# Mutating a helical minibinder against an LXG domain-containing protein

Target, an LXG domain-containing protein from Bacillaceae: MTTKLDEKQFELVSQYVGMLDTIEEALNYVEASFTDLSKTEGDQVLSDVFMAIGQISESNPLLKELFDEEGIQKALTGFDTVTDQAWKLDRQLDNNEIKQSVVQENLSPAFSTWKTSIEIELKPYLTH

Starting binder, 64 residues: MRSAAELRRLLRRPVRDLGRSVRETAESSGLAGVLRSSDGRAGRREFERFAEPARRIYGFPPPQ

Predicted starting complex, target first:
């Protein structure tokens, strides 16, 4: 297996990794919005976080075909820990107590942990 | 901390761009079938439907 990516693969991995910091920052905004009344767009931002989580999940099967490395395979599969937490909010988005609890205690920590694991595996491929 | 409007812009465009890159790479590599066989529970469309109630409440258009 080559450690070099062609142009399309490099762009794909760069876009995938490049959105992770934004998702983490968006989750931080959502968390702050539960207690800071000047942050009125928490639900809108959370909805876009779900859109981004969905796109990552839809992208993972292709990445699994492009990379044979066991560490990458495990990190990609590990995204299930994030989606499992997101699913706890199914039909609960009108319940602010549950929404706050799940985002703060489950979703945001799971995403941060997964982000670290996938970045360790993919960022080396993005050297200039 | 970035504003909500900025964060949403910084999320929406990369989601669209990544979706396009995934489709293009899968097609050029002969792997388009992989995208159709992904777990439906974890697919982008399942998460878009999952978030649909929040979108109706706050007036976001559904994705096309």
């Amino acid at each position: 297996m080559t450690t070099k990516l062609d142009e399309k693969q490099f762009e794909l991995v760069s876009q995938y990794v490049g959105m992770l910091d934004t998702i983490e920052e968006a989750l931080n905004y959502v968390e702050a919005s539960f207690t800071d009344l000047s942050k009125t767009e928490g639900d809108q931002v959370l909805s876009d976080v779900f859109m981004a989580i969905g796109q990552i999940s839809e992208s993972n099967p292709l990445l699994k075909e492009l990379f044979d490395e066991e560490g990458i395979q495990k990190a990609l599969t590990g995204f299930d820990t994030v989606t499992d937490q997101a699913w706890k909010l199914d039909r609960q988005l009108d319940n602010n107590e549950i929404k706050q609890s799940v985002v703060q205690e489950n979703l945001s920590p799971a995403f941060s942990t997964w982000k670290t694991s996938i970045e360790i595996e993919l960022k080396p491929y993005l050297t200039h | 901390m970035r504003s909500a409007a900025e964060l949403r812009r910084l999320l929406r465009r990369p989601v669209r761009d990544l979706g396009r890159s995934v489709r293009e790479t899968a097609e050029s590599s002969g792997l388009a079938g992989v995208l159709r066989s992904s777990d439906g529970r974890a697919g982008r469309r399942e998460f878009e439907r999952f978030a649909e109630p929040a979108r109706r409440i706050y007036g976001f258009p559904p994705p096309q």

The site is mostly helical. Binder helix 1 lies along a largely nonpolar strip of the target that includes T22, I23, A26 and V49, flanked by acidic E25 and D48. Helix 2 meets target L62, and helix 3 covers an aromatic patch around target F50 and W87. All structures and binding outcomes here are computed, not measured in an experiment.

## F50I and R55D

Following F50I and R55D, the complex is predicted to be about as stable as the starting one. Isoleucine keeps contact with target F50, W87 and D90, trading A86 and L89 for L93, which suggests that a ring is dispensable here. Binder position 55 contributes little before or after. The starting design is retained.

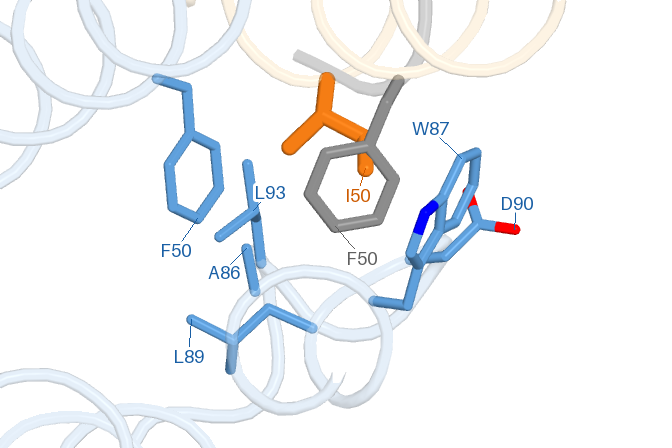
F50I beside target F50, W87 and L93, with the old side chain gray, the new one orange and target residues blue. Here and below, any dashes link polar atoms that lie close in one sampled model; the description keeps to bonds found in a majority of the models.

## V22M, A42N, F47M and Y58H

With V22M, A42N, F47M and Y58H, the complex shows essentially unchanged predicted binding. Binder N42 gains hydrogen bonds to target S57, T83 and W87, and binder M22 stays against target L62. However, position 47 loses target I53, A86 and W87, and position 58 loses its hydrogen bond to target D43. Gains and losses may cancel, and the candidate is set aside.

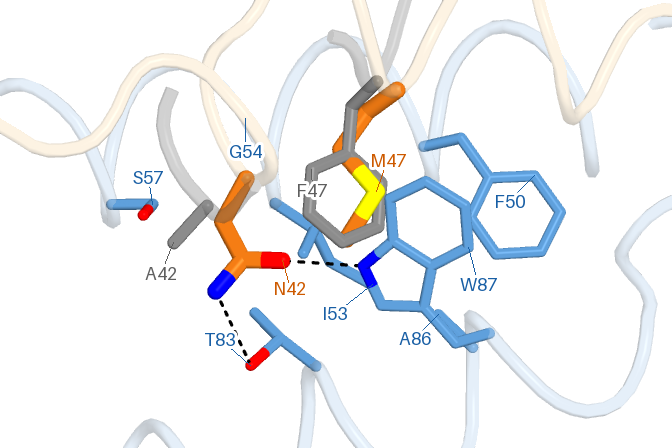
F47M and A42N near target F50, S57, T83 and W87.

## R8G, L10F, L11F and L35V

The predicted effect of R8G, L10F, L11F and L35V is strongly unfavorable. Glycine removes the salt bridge from binder R8 to target D48 and may loosen the helix. Binder F11 reaches additional target residues, A26 and A52, but could crowd the space that leucine fills. Binder positions 10 and 35 remain marginal. None of these mutations is kept.

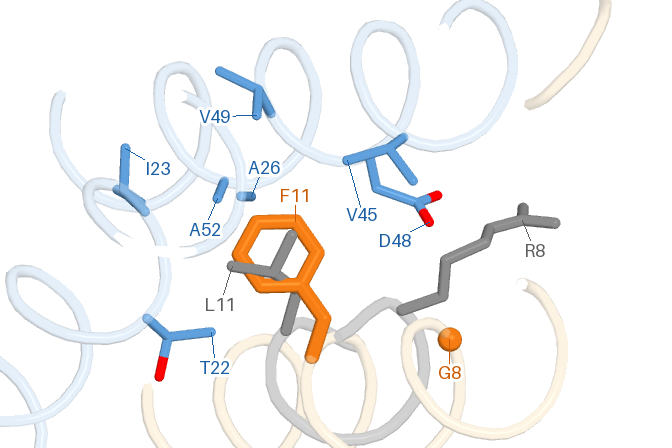
L11F and R8G beside target T22, A26, D48 and V49.

## T25E and R44S

T25E and R44S yield a binder expected to grip about as firmly as the starting design, which stays in place. Binder E25 forms a hydrogen bond to target Q9 but lies near the like charge of target D6, perhaps offsetting the gain. The short serine at binder position 44 gives up most of the contact with target E58.

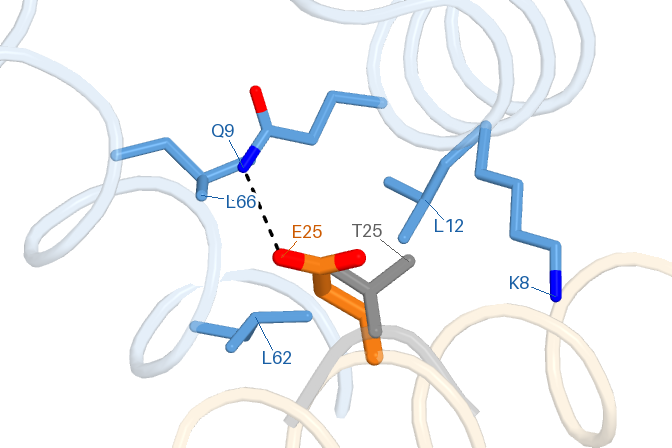
T25E among target Q9, L12 and L62.

## L11G and R41L

In the prediction, L11G and R41L appear to compromise binding severely, and both are discarded. The candidate cannot be placed reliably on the target. Binder L11 normally nestles among target T22, I23, D48 and V49, whereas binder R41 has no lasting partner, so losing the leucine is the likelier cause.

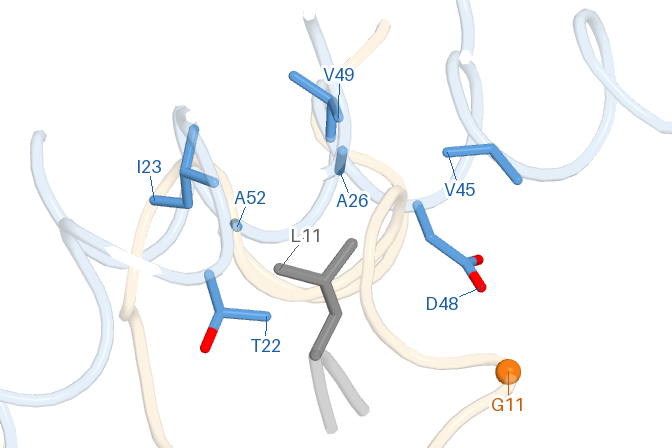
L11G, overlaid on the earlier design's pose, with target T22, I23, D48 and V49.

## L18P, R41H, F47M and Y58T

Following L18P, R41H, F47M and Y58T, the modelled complex is far less stable, with no dependable binding geometry. Proline lacks a backbone amide hydrogen and may break helix 1 where binder L18 meets target Y16 and Q55. Losing the binder rings that face target W87 and D43 could add to the cost. The starting design stands.

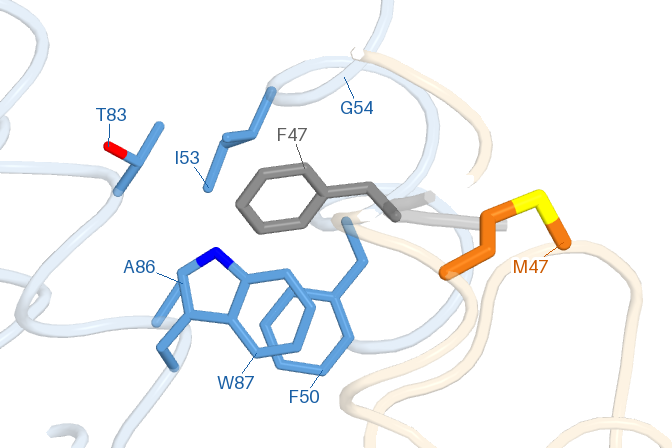
F47M, superimposed on the earlier design's pose, near target I53, A86 and W87.

## P14R, F50L and A54M

With P14R, F50L and A54M, the complex shows improved predicted binding. Binder R14 forms hydrogen bonds to target T22 and the G18 backbone, and removing proline may steady helix 1. Binder M54 reaches target S47, F50 and L93, where alanine only grazed L93. Binder L50 retains target F50 and W87. No single mutation can be credited, and all three enter the best design so far.

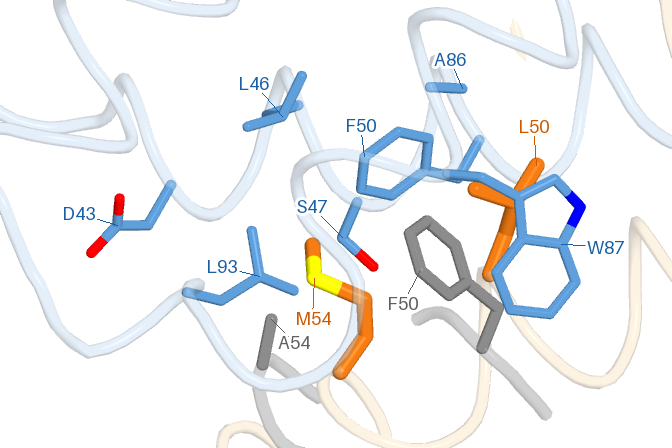
F50L and A54M against target S47, F50, W87 and L93.

## L31F and R44E

The computed effect of L31F and R44E is about neutral, and neither is adopted. Phenylalanine meets the same target residues as leucine, L62, E65 and L66, so its extra bulk finds no new partner. Binder position 44 exchanges target E58 for M51.

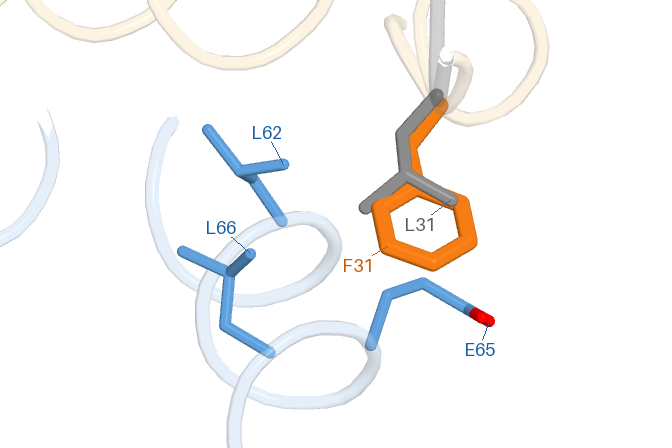
L31F beside target L62, E65 and L66.

## V15L, R20E and I57R

V15L, R20E and I57R yield a binder predicted to hold about as firmly as the best design so far. Binder L15 keeps valine's partners, including target M51 and Q55, while position 20 stays out of contact. Binder R57 leaves target L93 and only brushes D94. The candidate is not carried forward.

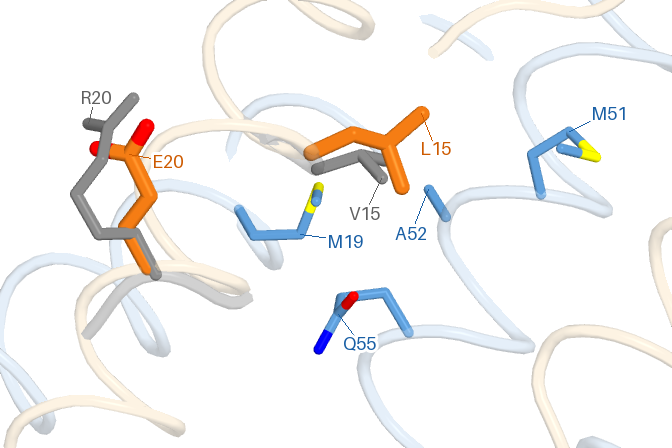
V15L and R20E with target M19, M51, A52 and Q55.

## L11Y, A26F, R45L and R49F

As modelled, L11Y, A26F, R45L and R49F appear to weaken binding greatly, leaving no trustworthy arrangement of the complex. Tyrosine may be too large and polar for the space beside target I23 and V49. The new phenylalanines could also crowd target L62 and W87, so the cause remains uncertain. All four mutations are dropped.

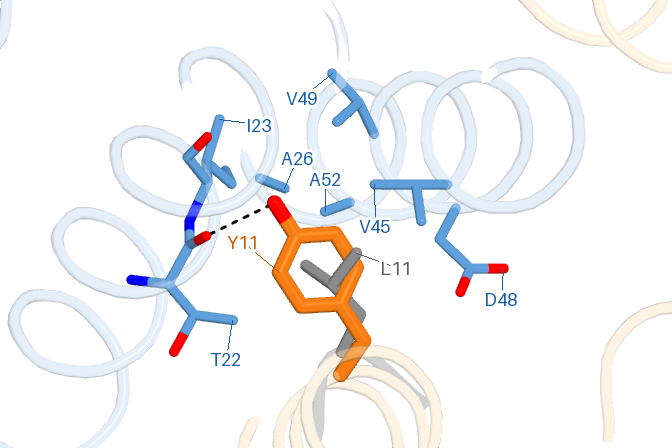
L11Y with target T22, I23, D48 and V49.

## R14Y, T25V and S29L

Following R14Y, T25V and S29L, the predicted complex is about equally stable. Binder Y14 loses the hydrogen bonds to target G18 and T22 but lies against both. Binder V25 likewise swaps a hydrogen bond to the target K8 backbone for packing, and position 29 remains peripheral. These seem to be even trades, and none is kept.

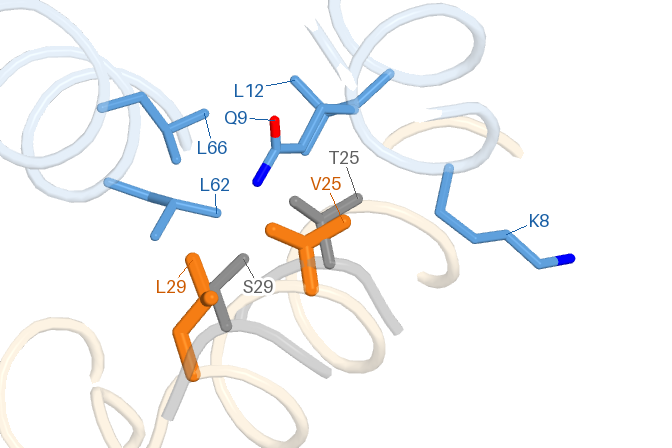
T25V and S29L near target K8, Q9, L12 and L66.

## L7Y and V15L

With L7Y and V15L, the complex shows little change in computed binding. Binder Y7 keeps target E25, A26 and Y29 and adds V45, suggesting that this position has room for a ring. Binder L15 stays on target M19, M51 and Q55 but loses A52. The best design so far is unchanged.

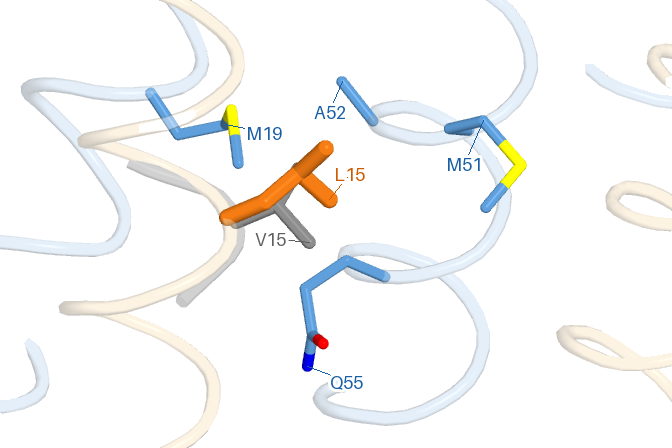
V15L beside target M19, M51, A52 and Q55.

## V15L, G40A, I57R and F60E

The predicted effect of V15L, G40A, I57R and F60E is favorable, and all four are carried forward. Salt bridges now link binder R57 to target D94 and binder R44 to target E58. Binder A40 and E60 make only glancing contact, although alanine may stabilize helix 3. V15L and I57R appear together in an earlier neutral candidate, so the gain probably depends on the other mutations or on the combination.

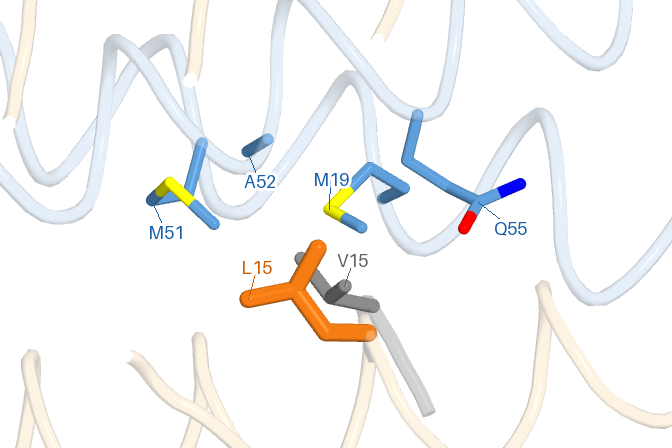
V15L among target M19, M51, A52 and Q55.

## R14S and G19N

R14S and G19N yield a binder expected to grip about as firmly as the best design so far. Serine loses arginine's hydrogen bonds to target G18 and T22 while staying against M19. Binder N19 gains a hydrogen bond to target Q55, which may compensate. Neither mutation is retained.

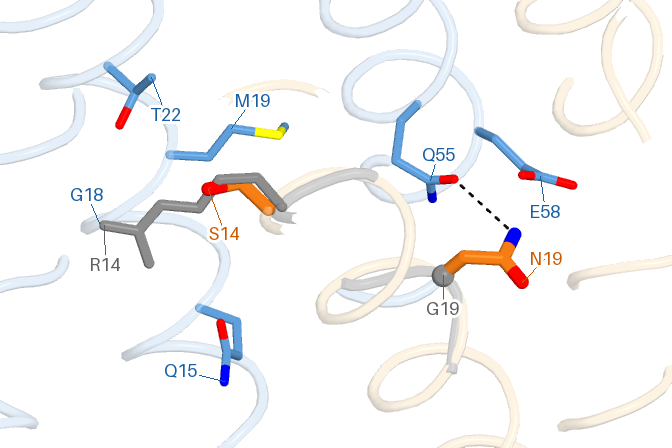
R14S and G19N near target G18, M19, T22 and Q55.

## L10P, D17E and S28V

By the calculation, L10P, D17E and S28V appear to compromise binding badly, and the candidate is rejected. The binder shifts: position 10 leaves target T22, and the binder's N-terminal end loses target N28 and Y29. Binder V28 still meets target K8, and position 17 had little contact to lose. Distortion of helix 1 by proline is the most plausible explanation.

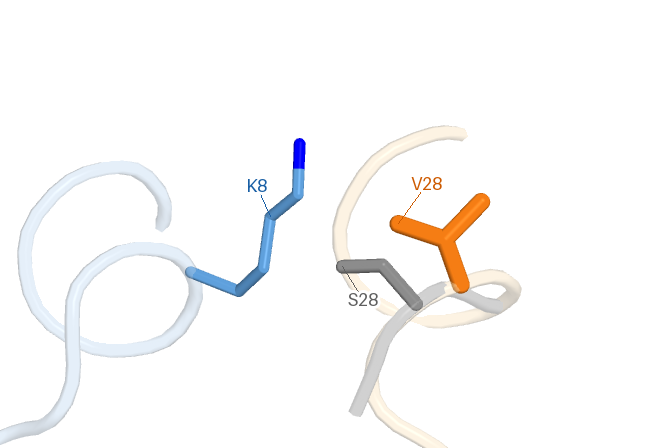
S28V beside target K8, with the old binder laid onto the new pose.

## V22A and E24R

Following V22A and E24R, the complex is predicted to be more stable, and this candidate becomes the best design so far. The local contacts do not explain why: alanine largely withdraws from target L12, S59 and L62, and the salt bridge to target K8 disappears. Elsewhere, binder L35 gains target L62 and binder F47 gains target F50, so the helices may settle differently.

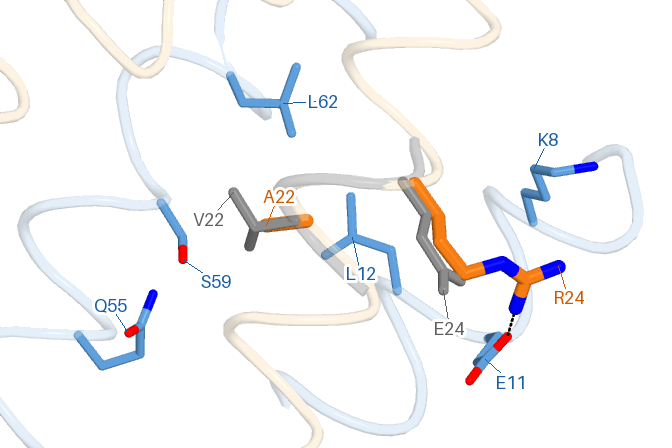
V22A and E24R near target K8, E11, L12 and L62.

## R24K, L35M, A40K and M54T

With R24K, L35M, A40K and M54T, the complex shows impaired predicted binding. Threonine, shorter and more polar than methionine, loses target L46 and L93. Binder K40 leaves target E58, and binder R44 loses its salt bridge there. Positions 24 and 35 change little, so the losses along helix 3 are the likelier cause. These mutations are not kept.

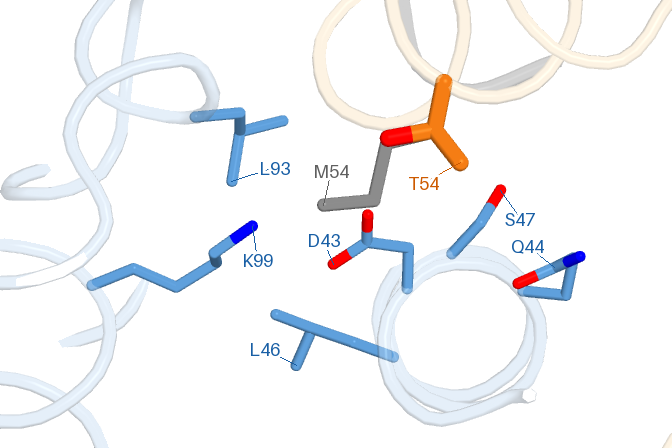
M54T beside target D43, L46, S47 and L93.

## The combined mutations: P14R, V15L, V22A, E24R, G40A, F50L, A54M, I57R and F60E

The best design overall is predicted to bind far better than the starting one, with a confidently modelled interface.

Final binder: MRSAAELRRLLRRRLRDLGRSARRTAESSGLAGVLRSSDARAGRREFERLAEPMRRRYGEPPPQ

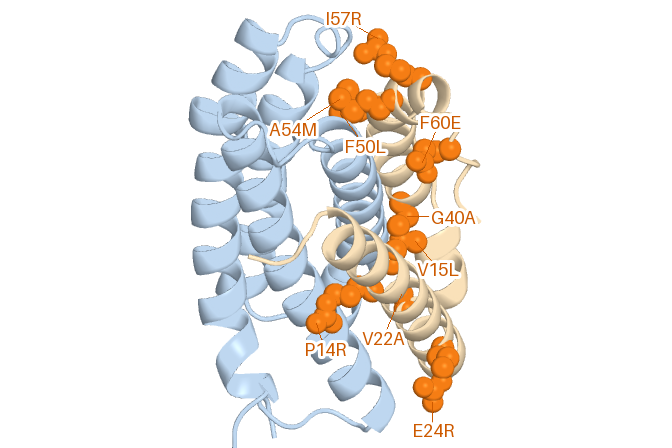
The whole final complex, with the target pale blue, the binder pale orange and side chains that differ from the start as orange spheres.

## What this target wants from a binder

The predictions favor an unbroken helix 1 with a nonpolar face. Binder L11 sits against target I23 and V49, supported by binder L7 and L18. Every candidate replacing L11 fares far worse, although each carries other mutations. Along the edges, binder R2 pairs with target E25, and binder R8 and R12 with target D48. Binder position 14 accommodates arginine, tyrosine or serine, and position 22 can be as small as alanine.

On helix 2, leucine or phenylalanine at position 31 covers target L62 and L66. On helix 3, the predictions favor nonpolar side chains over the aromatic patch, with binder F47 and L50 beside a long M54 that reaches target L46 and L93. Binder R44 and R57 complement target E58 and D94, and binder Y58 forms a hydrogen bond to target D43.

The changes to avoid, as inferred from grouped mutations, are proline within helix 1, glycine at binder position 8 or 11, an aromatic ring at 11 and a short polar side chain at 54.